Reshaping a minibinder against a firefly protein

We began with a 63-residue, three-helix binder set against a lipocalin/cytosolic fatty-acid binding domain-containing protein from Photinus pyralis.

The target sequence: MVQITGKYKLQKCENASEFTNAIGVPAHADKLSDPGLEVNVTLDGKVYTFDYGFTRFRVMLDQEWIEPLIACPVKLKNTAKLDGNTLTVSTTADDGRYGTRVYDFTQKGFVQTLTVMNVTAKRHFARVN

The starting binder: MEELSESAYEALYKIFLAIIMGIPINEEDADEIARELMPDEPPEERRQALELVREWLEERRRR

Predicted complex (target, then binder):
Amino acid sequence: MVQITGKYKLQKCENASEFTNAIGVPAHADKLSDPGLEVNVTLDGKVYTFDYGFTRFRVMLDQEWIEPLIACPVKLKNTAKLDGNTLTVSTTADDGRYGTRVYDFTQKGFVQTLTVMNVTAKRHFARVN
Amino acid sequence: MEELSESAYEALYKIFLAIIMGIPINEEDADEIARELMPDEPPEERRQALELVREWLEERRRR
């Protein structure tokens, strides 16, 4: 099994403009694809933490969690599974919207596939250490 | 909590979704998104929405 923990740097993004348009932030495709973006991935038990600096994401294996949104009436229900070297985070909004974040890890980095409804972008990260 | 306009809720959701998907939305970016989505709302409502974004990000850092 490839070591998932470590530091990674964004190298390129595919379909950034279509994806950011679909989620309603069309002016920010350059932020999605910013090659200066780094993430540090750590593991504690069954919880991976993706630390981008500007925020952190916790991914809890084999359980369901609700992403708390302040003041927003929509709730986001999440599950995560690790199958081999592929981490899949599935998100369902209680209004029927859905998306995924799929991380395919290799020894050299990972490819993150982002999907909201039926629009997909890919981000290619290279391991820094 | 006082009820926000529908456009304020949409702006919050889009900002939160963008951040969740890993887009580094800073304060200036969030302000730009809010101005685009809340063109008819008073500036005070935009500021309230942006403070909620800041509060949300702080809570995520503590978790």

The binder's first helix ran along the target loop around Cys72 and reached Phe19 and Arg101. Its next loop and second helix met the target's His28 and Lys31, while its third helix lay against Phe57, Glu67 and Ile70. Every structure and outcome here was computed, with no experimental confirmation. Each step swapped binder residues in the best design so far, the reference.

The first step was I25P, at a loop isoleucine that rested against the target's His28. After the swap, the binder was predicted to hold on more loosely than the reference. Proline met the target's Phe54 instead, and the binder's Asp29 lost its salt bridge to Lys31, suggesting that the loop had shifted unfavorably.

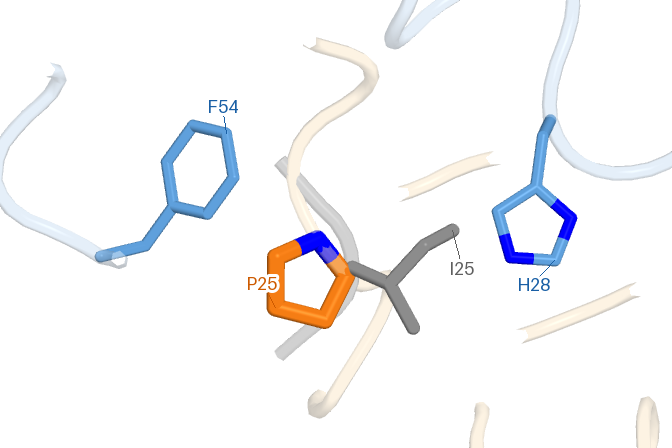
I25P, with the old side chain gray, the new one orange, and the target's His28 and Phe54 blue. Dashes in these pictures mark polar contacts in a single prediction; the text follows the consensus of the predictions, so the two can differ.

Next came Y9I, where a first-helix tyrosine lay on the target's Ala71 and Pro73. The predicted effect was a tighter hold, and this became the reference. Isoleucine touched Cys72 and Pro73, so a compact hydrophobic group probably suited that nonpolar loop better.

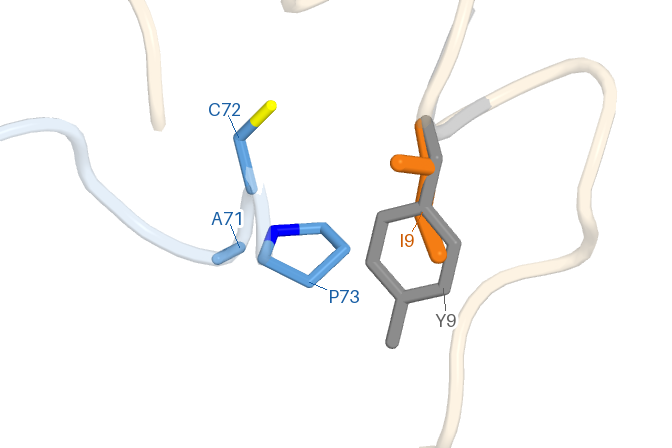
Y9I beside the target's Ala71, Cys72 and Pro73.

L4P/I9N replaced that isoleucine, along with a loop leucine that grazed the target's Ala71. For this variant, expected binding was weaker than the reference's. Pro4 remained peripheral, while Asn9 kept the target's Pro73 but lost Cys72. A polar amide plausibly fitted poorly there, though the proline may have contributed.

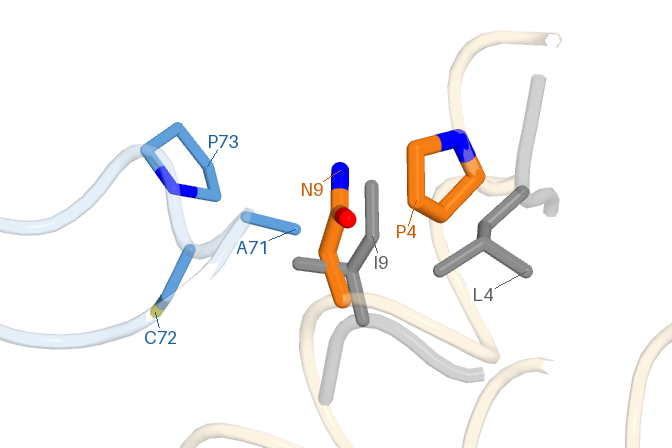
L4P/I9N near the target's Ala71, Cys72 and Pro73.

A18Q/D29F changed a first-helix alanine against the target's Val25 and the second-helix aspartate paired with Lys31. Predicted binding was much lower. Gln18 hydrogen-bonded to the target's His28, and Phe29 touched His28 and Lys31 without the salt bridge. Crowding at 18, the lost charge, or both could have been responsible.

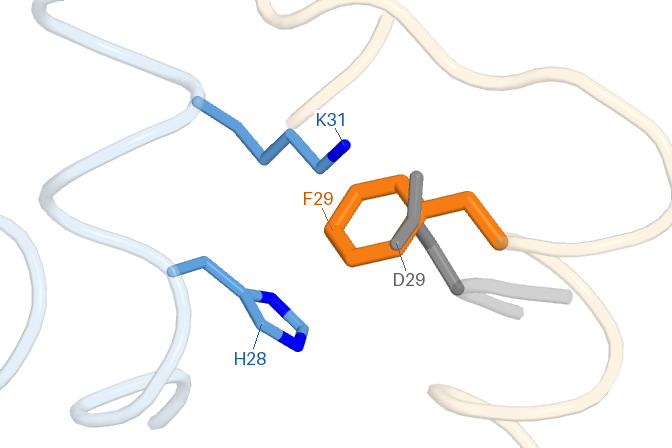
D29F with the target's His28 and Lys31.

L4Y returned to the leucine at the edge of the target's Ala71. Afterward, the modelled binder held on about as tightly as the reference. Tyrosine made fuller contact with Ala71, apparently too peripheral to matter, and was not kept.

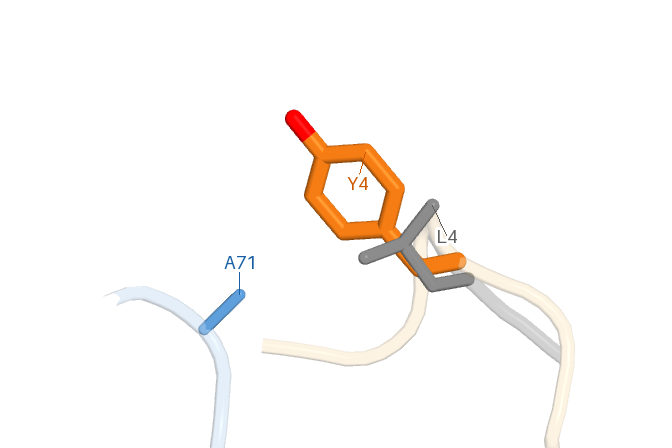
L4Y beside the target's Ala71.

R63Q replaced the terminal arginine, which paired with the target's Glu67 and touched Pro68. The computed hold was neither tighter nor looser, so the reference stayed. Gln63 hydrogen-bonded through its backbone to the target's Arg56, and the salt bridge seemed dispensable.

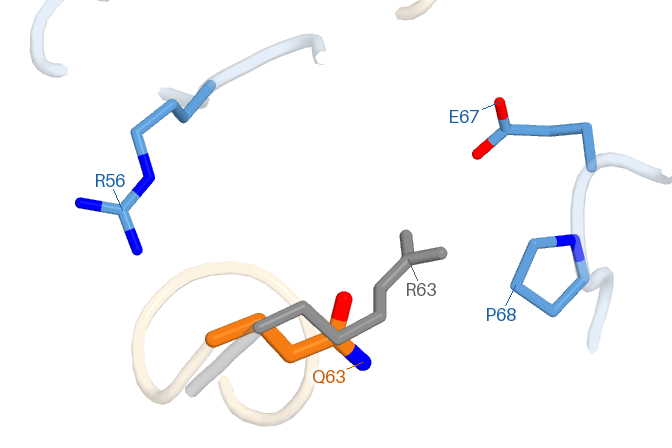
R63Q with the target's Arg56, Glu67 and Pro68.

Y13R/R63Q repeated that swap and changed a first-helix tyrosine lying against the target's Cys72, Val74 and Arg97. Binding was expected to be stronger than the reference's, and both swaps were carried forward. Arg13 kept Val74 and formed salt bridges with the target's Asp94 and Asp95. Since R63Q alone had been neutral, these probably supplied the gain, outweighing repulsion from Arg97.

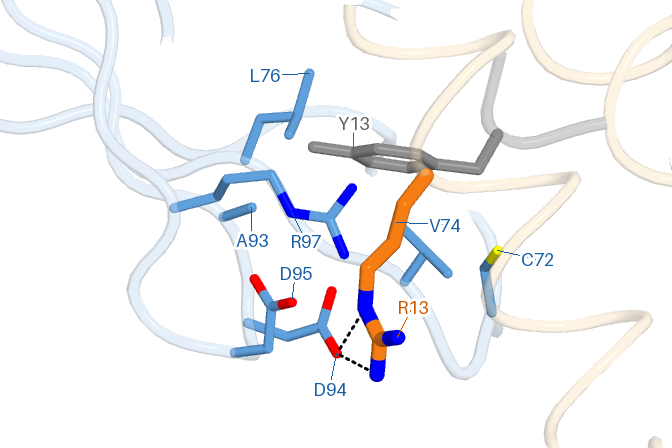
Y13R among the target's Val74, Asp94, Asp95 and Arg97.

I23W/R60A altered a loop isoleucine on the target's Leu32 and a third-helix arginine bonded to Thr55, Arg56 and Glu67. Modelled binding was lower. Trp23 reached the target's Thr20, Lys31 and His28 backbone, while Ala60 gave up the arginine's bonds. Either the added bulk or the much shorter side chain might have hurt.

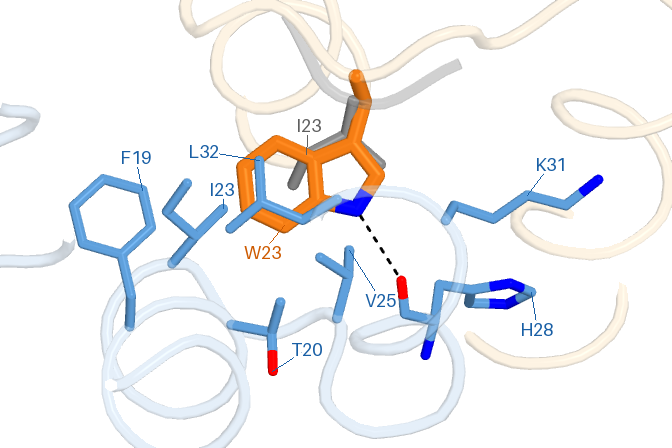
I23W near the target's Thr20, His28, Lys31 and Leu32.

F16Q/I25N changed a first-helix phenylalanine against the target's Pro68, Cys72 and Val74, and the isoleucine now just brushing His28. The binder was then predicted to hold on more loosely than the reference. Gln16 and Asn25 hydrogen-bonded to the target's backbone at Ile70 and Lys31, respectively, which perhaps failed to repay the lost hydrophobic contact.

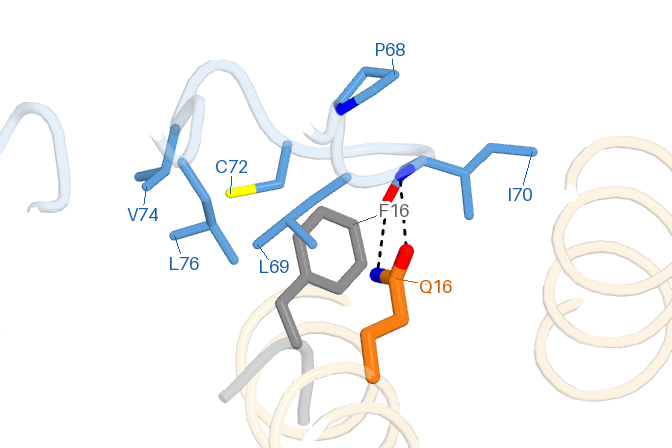
F16Q with the target's Pro68, Ile70, Cys72 and Val74.

A18E/I25V revisited the alanine on the target's Val25 and the isoleucine near His28. The predicted effect was a far looser hold. Glu18 hydrogen-bonded to His28, and the binder's new valine found no lasting contact. Both longer, polar replacements for Ala18 had now accompanied large losses, suggesting a cramped site, although neither was tested alone.

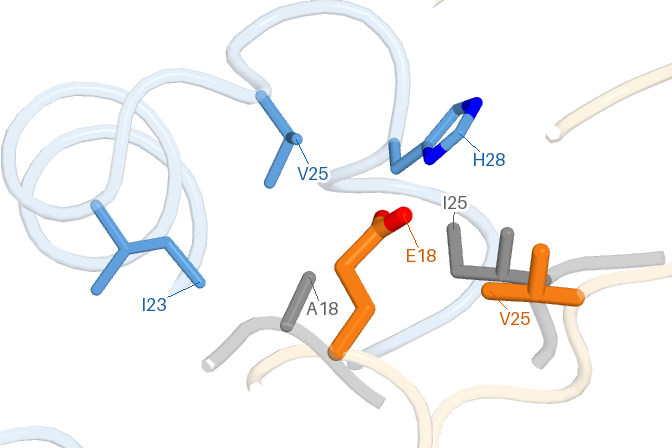
A18E/I25V near the target's Ile23, Val25 and His28.

L12V/I23T shortened a first-helix leucine on the target's Val74 and the loop isoleucine on Leu32. Expected binding was on par with the reference's, and neither swap was kept. Val12 still reached Val74, while Thr23 only skimmed the target, so the Leu32 contact seemed to count for little.

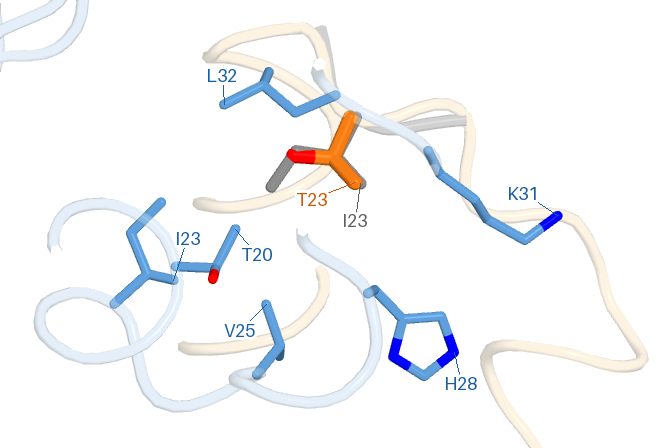
I23T near the target's His28, Lys31 and Leu32.

R13E/K14Q reversed the charge facing the target's Asp94 and Asp95 and replaced the neighboring lysine, which touched Gly24. Computed binding was lower. Glu13 paired with the target's Arg97 but sat close to Asp95, and Gln14 made little contact. The acidic loop likely preferred a positive partner, though the lysine's loss could also have mattered.

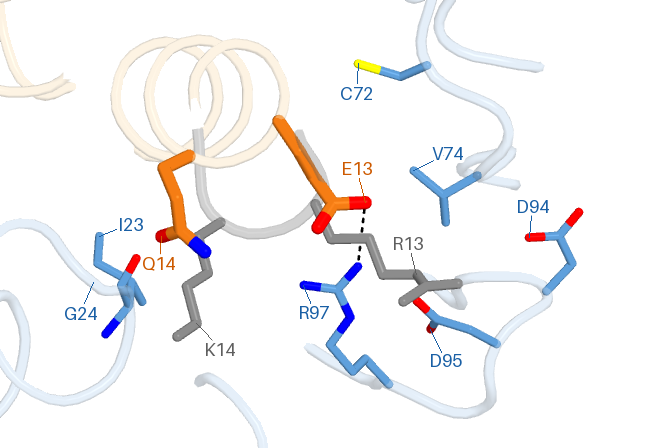
R13E/K14Q with the target's Gly24, Asp94, Asp95 and Arg97.

F16I/I23S changed the phenylalanine on the target's Pro68, Cys72 and Val74, plus the isoleucine on Leu32. After these swaps, the modelled binder held on more loosely than the reference. Ile16 traded Cys72 for Leu76, and Ser23 hardly reached the target. Since threonine had been tolerated at 23, the branched shape at 16 was the likelier cause.

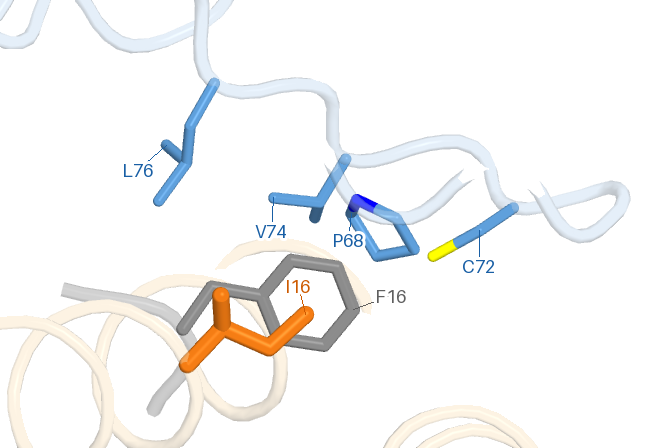
F16I among the target's Pro68, Cys72, Val74 and Leu76.

F16M/G22N replaced the same phenylalanine and a loop glycine in faint contact with the target's Phe57 and Arg123. The predicted hold was tighter, making this the reference. Met16 preserved the ring's contacts, while Asn22 lay against Phe57 and hydrogen-bonded to the target's Tyr52 and Gln112. Flexible hydrophobic packing, new polar bonds, or both may have helped.

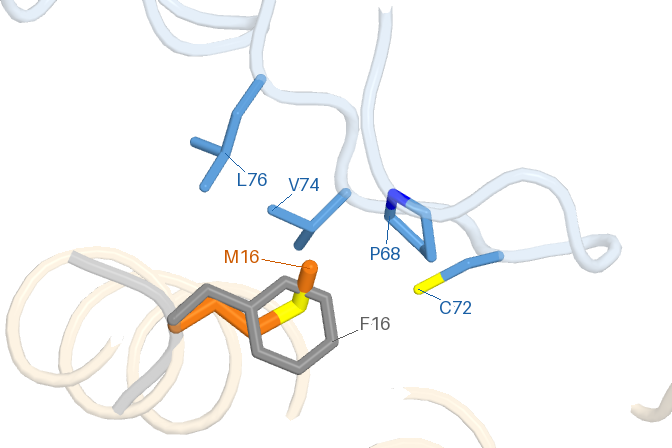
F16M among the target's Pro68, Cys72, Val74 and Leu76.

L17F/P24R changed a first-helix leucine against the target's Arg97 and a loop proline against Lys31 and Phe54. Binding was expected to match that of the reference, which stayed. Phe17 spread onto the target's Ala93, Tyr98, Gly99 and Val116, and Arg24 formed a salt bridge with Asp34. These added contacts left the unchanged result unexplained.

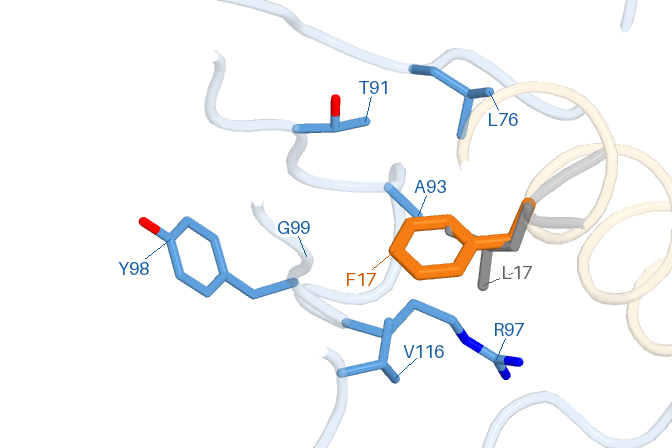
L17F with the target's Ala93, Arg97, Tyr98, Gly99 and Val116.

R60L removed the arginine that bonded to the target's Thr55, Arg56 and Glu67 and leaned on Phe57. Predicted binding was steady, and the swap was not kept. Leucine only brushed those residues, but the binder's Ile19 and Ile20 picked up Phe57, possibly compensating. The arginine's polar bonds appeared inessential.

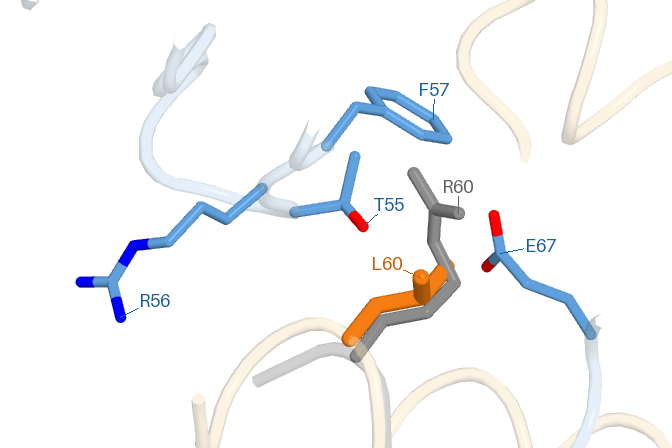
R60L near the target's Thr55, Arg56, Phe57 and Glu67.

I20M/E59K changed a first-helix isoleucine on the target's Leu76 and a third-helix glutamate hydrogen-bonded to the backbone of Leu69 and Ile70. Afterward, the binder was predicted to hold on more loosely than the reference. Met20 added contact with the target's Glu67 and Thr91, but Lys59 lost the backbone bonds. That loss was a plausible cause, though methionine may have shared the blame.

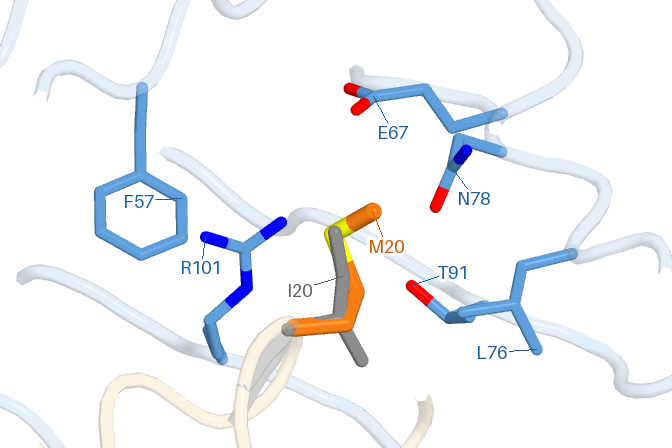
I20M with the target's Glu67, Leu76, Thr91 and Arg101.

The best design overall therefore carried Y9I/Y13R/F16M/G22N/R63Q. It was predicted to bind far better than the start, with a confidently modelled interface.

Its sequence: MEELSESAIEALRKIMLAIIMNIPINEEDADEIARELMPDEPPEERRQALELVREWLEERRRQ

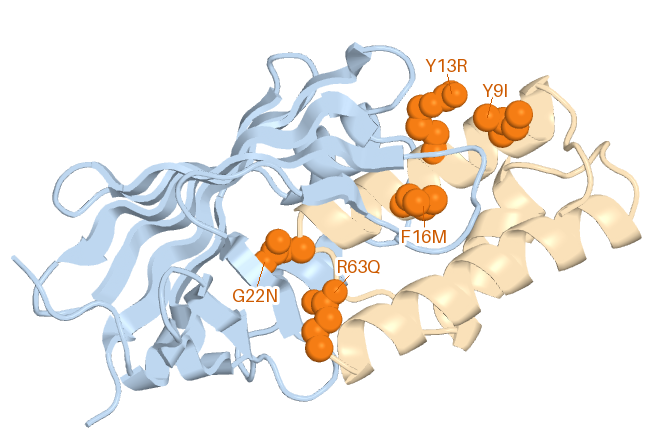
The final complex, with the target pale blue, the binder pale orange, and side chains that differ from the start as orange spheres.

So what did this target want? The predictions favored a first helix with a compact hydrophobic residue at 9 against the target's Pro73, and arginine at 13 facing Asp94 and Asp95. They also favored, as a pair, methionine at 16 against the target's Pro68, Cys72 and Val74, and asparagine at 22 reaching Tyr52 and Gln112. The binder's small Ala18, its Ile25, and its acidic Asp29 and Glu59 looked worth preserving, while positions 4, 12, 17, 23, 24, 60 and 63 each tolerated some change.

The predictions disfavored proline at binder position 25. Less certainly, because the swaps came in pairs, they disfavored polar residues at 9 or 16, isoleucine at 16, an acid at 13, and especially longer polar side chains at 18. Extra contacts alone did not ensure stronger predicted binding.